# Nanobody design against a Methanoregulaceae anti-sigma-factor antagonist

Target, the anti-sigma-factor antagonist from Methanoregulaceae: MDLPETTFTLTVAKHDTAAILSVKGRIDATTAGEFEGAINSHIGMGERQIILDLSGLAYISSGGLRVLLATAKKLHSNGDRFVLCGLSVEVQKVMNLAGFTTIFSIYATVSDALAAVSSPK

Starting nanobody, numbered sequentially along the chain: QVQLAESGGGLVQAGGSLRLSCAASGRTDILRYMGWFRQAPGKERDFVAGIWFLNGDKYYADSVKGRFTITRDNYKNTLYLQMDSLKPEDTAVYYCKGLLETGEDYIYGGVWGQGTLVTVSS

Folding the sequences together gives this model.
Amino acid sequence: MDLPETTFTLTVAKHDTAAILSVKGRIDATTAGEFEGAINSHIGMGERQIILDLSGLAYISSGGLRVLLATAKKLHSNGDRFVLCGLSVEVQKVMNLAGFTTIFSIYATVSDALAAVSSPK
Amino acid sequence: QVQLAESGGGLVQAGGSLRLSCAASGRTDILRYMGWFRQAPGKERDFVAGIWFLNGDKYYADSVKGRFTITRDNYKNTLYLQMDSLKPEDTAVYYCKGLLETGEDYIYGGVWGQGTLVTVSS
Repeated sequence: MDLPETTFTLTVAKHDTAAILSVKGRIDATTAGEFEGAINSHIGMGERQIILDLSGLAYISSGGLRVLLATAKKLHSNGDRFVLCGLSVEVQKVMNLAGFTTIFSIYATVSDALAAVSSPK
Repeated sequence: QVQLAESGGGLVQAGGSLRLSCAASGRTDILRYMGWFRQAPGKERDFVAGIWFLNGDKYYADSVKGRFTITRDNYKNTLYLQMDSLKPEDTAVYYCKGLLETGEDYIYGGVWGQGTLVTVSS
């Protein structure tokens, strides 16, 4: 048990036109709903370029993968950007097993993700 | 311990339709997600569509939105892909995929079917 009262945290930092959502902890069947709610709250604020920084994420379940796809669907339906970065070896293994590495724009670092979303379409 | 078997592929003219089936057998209680992928010659397998069992959420690749529909029959443990308005670029081997998850919420592997060929002629 990493934290007494929660299994993950999500923090937000703004950089130019991008919102960087940083996740720490673990996304499993018991926390996937809370994770989705937190992301959706920030999307509701009108952010059009979202970088999800997963460098602090120890694990993600199939429910968490669903949240990532649902988030991409929501943002892409509005023409918005959604990119991932900082995947751990374990999370990258799960993404590879699921076949989702071609679905998302994935970068090694927040800096790489910022550079990518700063580029003109 | 989970086996997936695809069927329904074939040759069809552009603008036509096909319905693919994927029957799951064995320890189907450990499947939480099933999806369709496709592989054109010389390319990697690409995601086509997926469905999460818990809440029925569906997701489609941009290239097939509005043309393909994924559904699931819980009683038969069968996943379907209805493919309408087919284009020559949809030609590929279509694979069914399932994720294997432990009771500890750990995804430890995946299972693929053997694939079914879809050829769309112009």

None of these binders has been made or assayed, so all structures and binding effects here are predictions.

## L54→I + K58→P + G110→K

The modelled interface deteriorates with these three replacements, and the starting design stays. In CDR2, I54 grazes target S62 and G63, while P58 gives up the lysine's faint contact with target K73. In CDR3, K110 rests against target L97, which glycine only brushed.

The pose shifts. Binder Y33 moves from target F100 to A98, and binder F47 replaces F37 against target G99. Binder W52 loses target L65. The lost hydrophobic packing may outweigh the gains, but no single replacement can be blamed.

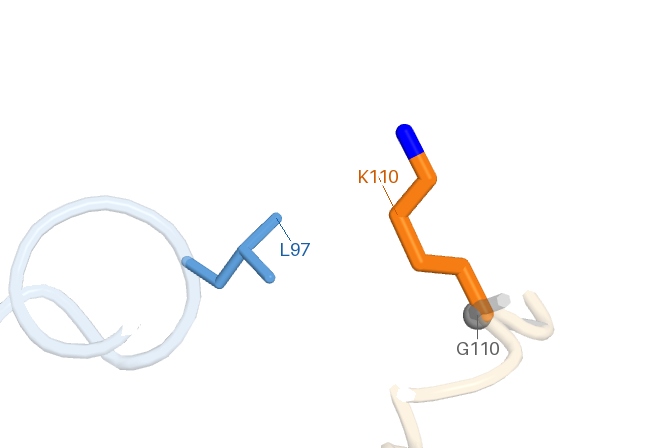
G110→K near target L97, with the old binder laid onto the new pose, the old side chain in gray, the new one in orange and the target in blue. Dashes in these pictures mark polar contacts in a single prediction; the discussion ignores those that don't recur across predictions.

## E101→F + Y106→I + G109→L

This CDR3 mutant makes the modelled interface deteriorate sharply and cannot be placed reliably on the target. In the starting design, E101 hydrogen-bonds to target S62, Y106 lies against target Y59, and G109 brushes target L97. Phenylalanine cannot keep the glutamate's bond, isoleucine has no ring, and leucine adds bulk. Any of these could contribute.

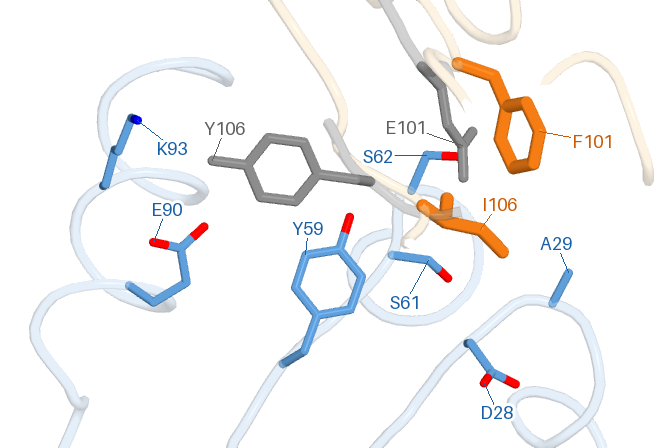
Y106→I and E101→F laid onto the earlier pose, with target D28, A29, Y59, S61, S62, E90 and K93.

## Y106→D

With aspartate at CDR3 position 106, the modelled interface deteriorates. The backbone hydrogen bond to target Y59 survives, but the packing against that loop residue goes. Binder I107 also loses target S62, although binder E101 gains a bond to the S62 backbone. In this pose, the short, charged side chain apparently offers too little in exchange for the ring.

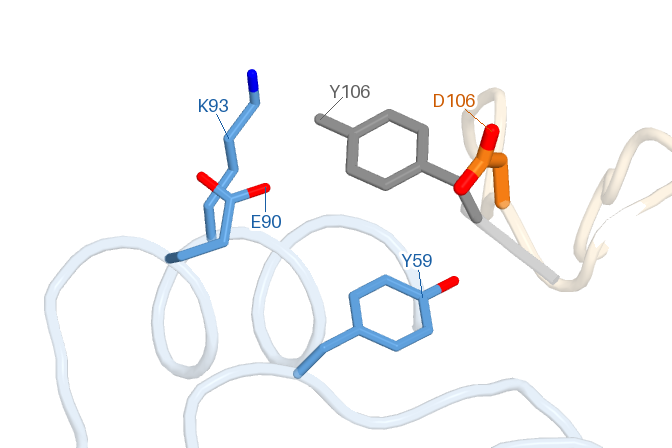
Y106→D with target Y59, E90 and K93.

## L99→F + D105→P + I107→L

These CDR3 replacements cause the modelled interface to deteriorate, and the mutant's position on the target is uncertain. Beforehand, L99 sits against target A98. D105 touches target A29, and I107 touches target S61 and S62, while both bond to target Y59 through their backbones. A bulkier ring, a rigid proline or a differently branched side chain could each disturb this fit.

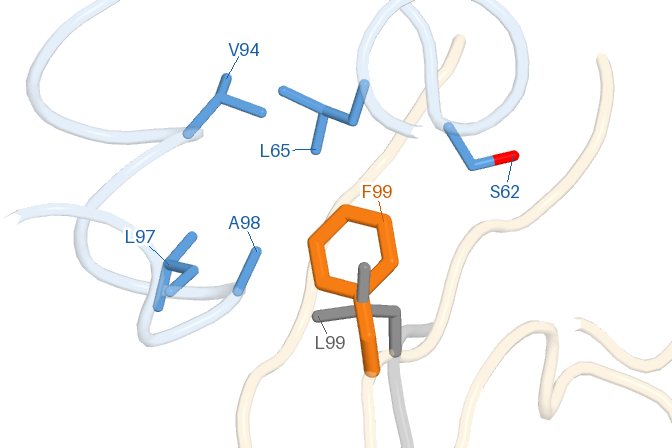
L99→F with target S62, L65, V94, L97 and A98.

## L54→I + K58→P + D105→G

The modelled interface improves greatly, making this the best design so far, and all three replacements carry forward. D105 held a negative charge close to target D28. Glycine removes it and, in place of the contacts with target A29 and Y59, forms a backbone-to-backbone hydrogen bond with target S62. I54 grazes target R66, and P58 has no steady partner.

The pose shifts again. Binder D57 switches its salt bridge from target R66 to K73, binder F47 gains target G99, and binder W52 gains target A98. Binder Y33 loses target F100.

The first mutant shared both CDR2 replacements, which points toward G105, plausibly through charge relief and backbone freedom. That mutant also carried K110, however, so the comparison does not isolate the glycine.

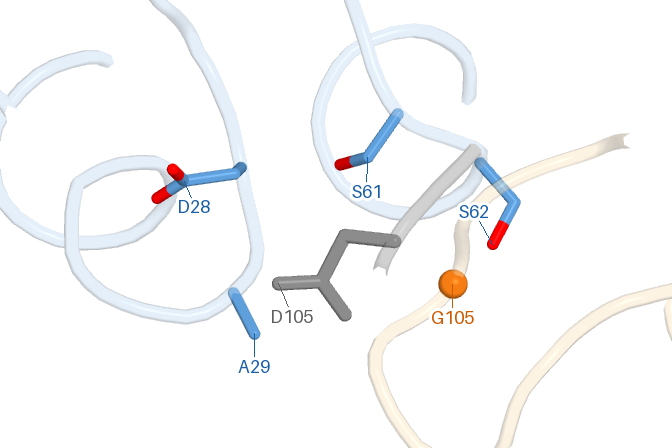
D105→G with target D28, A29, S61 and S62.

## Y33→D + I54→A + N55→F

A steep deterioration of the modelled interface follows, with no dependable pose. The original contacts are all light: Y33 in CDR1 brushes target A98, and I54 and N55 in CDR2 brush target R66. They do not explain so large an effect, though a charge at 33 may be poorly suited to the nonpolar surface around A98.

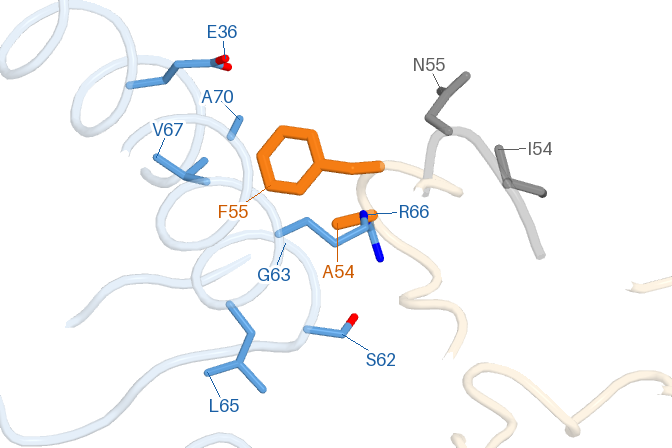
N55→F and I54→A laid onto the earlier pose, with target E36, S62, G63, L65, R66, V67 and A70.

## Y33→H + E104→R + G105→P

Here the modelled interface deteriorates severely, and the binder has no clear placement. G105 had supplied the backbone bond to target S62, while E104 lightly touched target A29 and S61. Proline lacks an amide hydrogen and restricts the backbone, so it may prevent that bond. The charge reversal at 104 and the smaller ring at 33 could matter too.

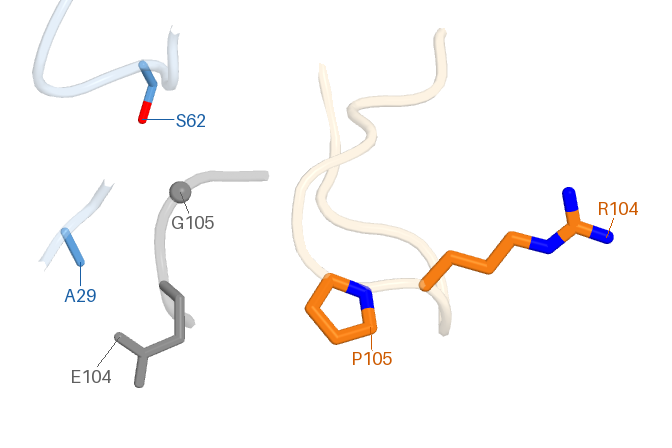
G105→P and E104→R laid onto the earlier pose, with target A29 and S62.

## Y59→M

Replacing this one CDR2 residue makes the modelled interface deteriorate drastically, leaving no trustworthy pose. In the best design so far, binder Y59 nestles against target helix residues L69, F100 and I103 and hydrogen-bonds to the backbone of target A98. Methionine is hydrophobic but has neither the flat ring nor the hydroxyl. The site appears to need tyrosine's shape, its hydrogen bond, or both.

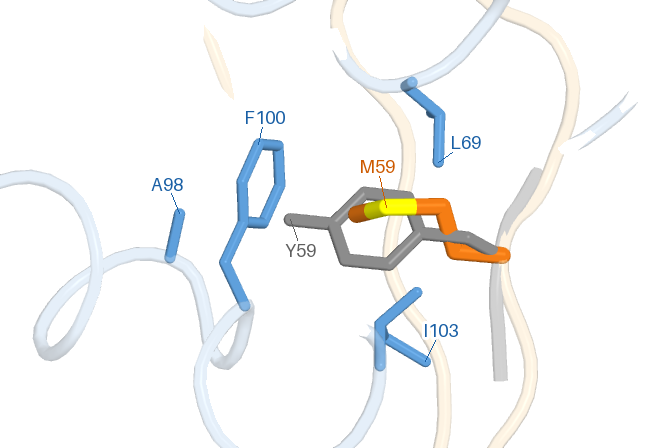
Binder Y59→M with target L69, A98, F100 and I103.

## Y33→W + E104→G + Y106→I

The modelled interface deteriorates heavily for this mutant, which also lacks a reliable pose. Isoleucine removes the ring that lay against target Y59, and glycine removes a side chain near target A29 and S61. Tryptophan enlarges the residue beside target A98. Crowding and lost contact are both possible, and the result does not separate them.

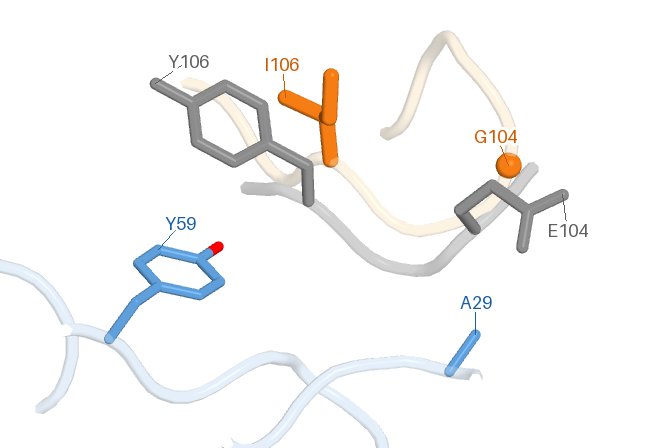
Y106→I and E104→G laid onto the earlier pose, with target A29 and Y59.

## L99→M

Although the replacement is conservative, the modelled interface deteriorates sharply and the pose becomes uncertain. L99 in CDR3 fits against target L97 and A98. Methionine has a similar volume but is unbranched and more flexible. This suggests that leucine's shape matters beyond its hydrophobicity, a reading that also fits the earlier mutant carrying F99.

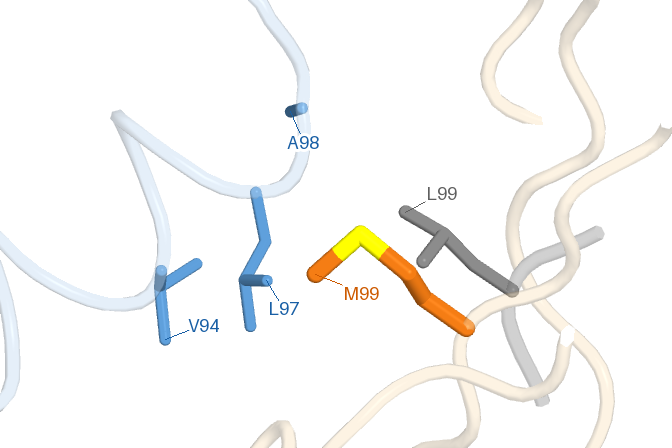
L99→M with target V94, L97 and A98.

## G110→K

On its own, this CDR3 replacement improves the modelled interface and joins the best design so far. Glycine had no steady target contact, whereas lysine grazes target L97. Binder Y33 and F47 both gain packing against target A98. The lysine forms no salt bridge with the target, so its benefit may lie in how it settles the neighbouring binder surface.

The first mutant also had K110 but still carried D105, so the value of a replacement may depend on what surrounds it.

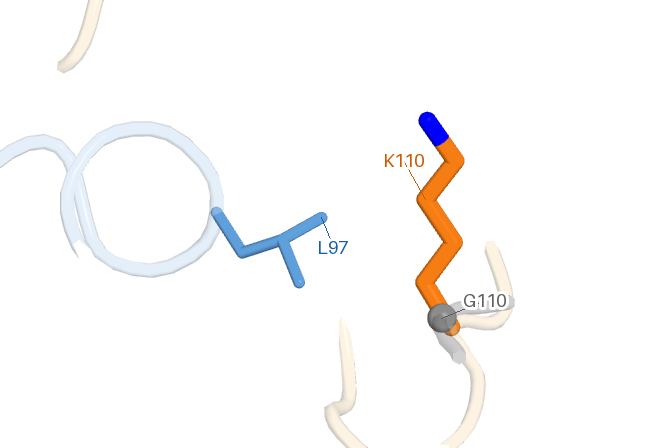
G110→K with target L97.

## L100→I + G103→E + K110→G

The modelled interface deteriorates under these CDR3 replacements, so K110 stays. Binder positions 100 and 103 have no steady target contact before or after. Returning to G110 removes the light touch on target L97. Binder Y33 and F47 lose target A98, and binder E104 loses target A29. This largely mirrors the previous mutant and fits a role for the lysine, though the other replacements may affect the loop's shape.

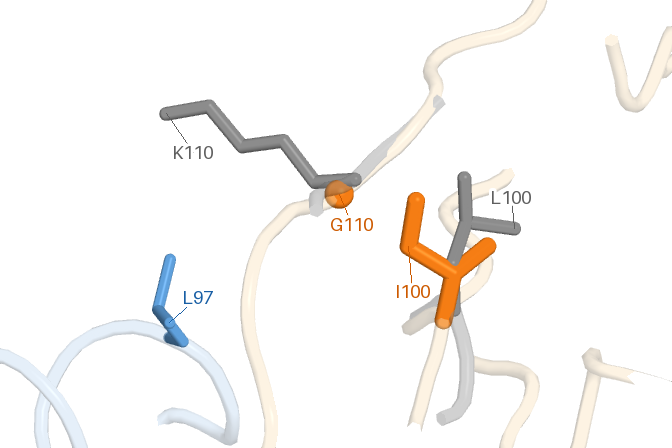
K110→G and L100→I with target L97.

## N55→R + D57→N + Y59→P

With these CDR2 replacements, the modelled interface deteriorates badly and no pose can be trusted. Proline strips away the ring that sat against target L69, F100 and I103, along with the bond to the target A98 backbone. Neutral N57 cannot keep the salt bridge to target K73, and R55 brings a positive charge to a position beside target R66. The methionine mutant suggests that losing binder Y59 could be enough, but the charge changes may add to it.

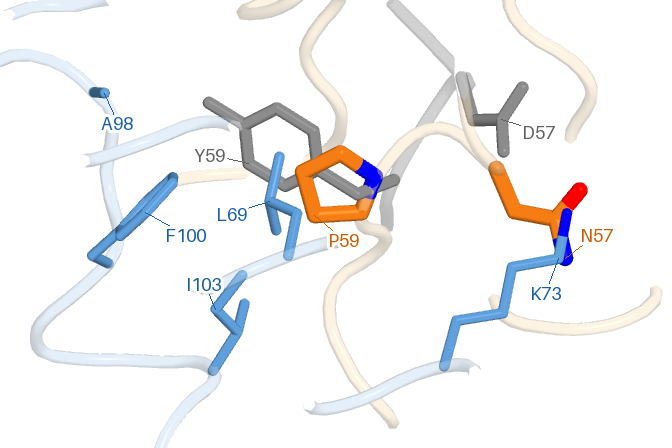
Binder Y59→P and D57→N laid onto the earlier pose, with target L69, K73, A98, F100 and I103.

## N55→P

Proline at CDR2 position 55 leaves the modelled interface essentially unchanged, and the best design so far stands. Like asparagine, it only skims target R66. The backbone of binder P58 gains a hydrogen bond to target K73, while binder D57 loses its salt bridge to that lysine. Binder L99 loses target A98, and binder E104 loses target A29. The gains and losses seem to balance.

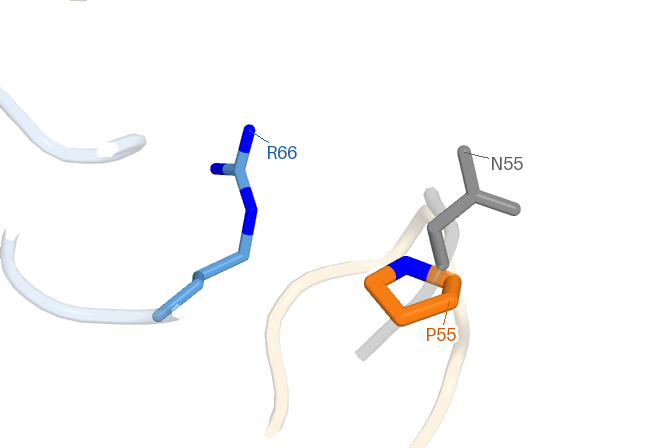
N55→P with target R66.

## I30→S + N55→P + Y106→D

The modelled interface improves, and all three replacements enter the best design so far. D106 trades the tyrosine's packing against target Y59 for a side-chain hydrogen bond to it. P55 again skims target R66, and position 30 in CDR1 has no steady target contact as either residue. Binder L99 loses target A98.

Y106→D was unfavorable in the starting design, where only its backbone bonded to target Y59. With G105 next door and the pose shifted, the aspartate may be better placed, and it no longer has D105 as a like-charged neighbour. P55 alone made little difference, but S30 could act indirectly, so the gain cannot be assigned to one replacement.

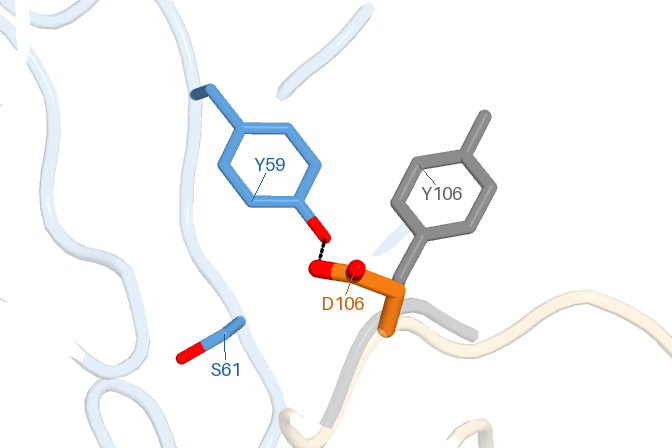
Y106→D with target Y59 and S61.

## Y33→W + Y59→H + E101→Q

For this mutant, the modelled interface deteriorates steeply and the binder's placement is unresolved. Histidine keeps a ring at binder position 59, but a smaller, more polar one that may fit poorly against target L69, F100 and I103 or fall short of the target A98 backbone. Tryptophan adds bulk where Y33 rested on target A98. Glutamine can still form hydrogen bonds, but lacks the charge that E101 brought to its bond with target S62. Their separate effects are unknown.

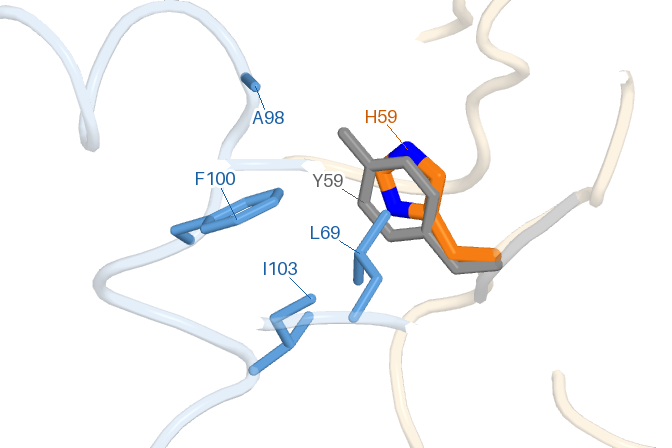
Binder Y59→H laid onto the earlier pose, with target L69, A98, F100 and I103.

## Final design

The best design overall carries I30→S + L54→I + N55→P + K58→P + D105→G + Y106→D + G110→K. Its modelled interface is confidently placed and greatly improved over the start.

Final nanobody: QVQLAESGGGLVQAGGSLRLSCAASGRTDSLRYMGWFRQAPGKERDFVAGIWFIPGDPYYADSVKGRFTITRDNYKNTLYLQMDSLKPEDTAVYYCKGLLETGEGDIYGKVWGQGTLVTVSS

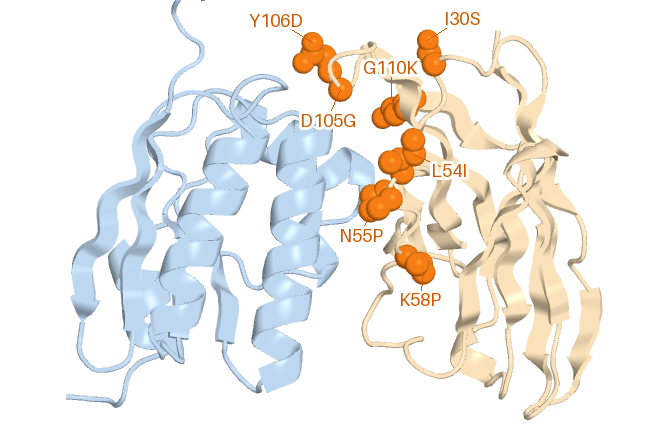
The final complex, with the target in pale blue, the binder in pale orange and the side chains that differ from the start as orange spheres.

## What this target wants from a binder

The predictions favor aromatic side chains over the target's nonpolar helical surface. Binder W52 covers target S62, L65, R66, L69, A98 and F100, and binder Y59 lies against target L69, F100 and I103 while bonding to the A98 backbone. Binder Y33 and the framework residues F37 and F47 cover target A98 and G99 between them. Beside these, binder L99 fits against target L97, whose backbone accepts a hydrogen bond from binder K97. Lysine at 110 is preferred to glycine in this pose.

Around target S62 and Y59, the models favor a CDR3 that supplies hydrogen bonds: glutamate at 101, glycine at 105 and, in that setting, aspartate at 106. Binder I107 and E104 add packing against target S62 and A29, respectively. Position 55 accepts proline, and the backbone of binder P58 bonds to target K73.

The clearest predicted losses come from replacing binder Y59 or L99, where even methionine does poorly. Other things to avoid rest on combined mutants and are less certain: replacing Y33 or E101, proline at 105, and a negative charge near target D28.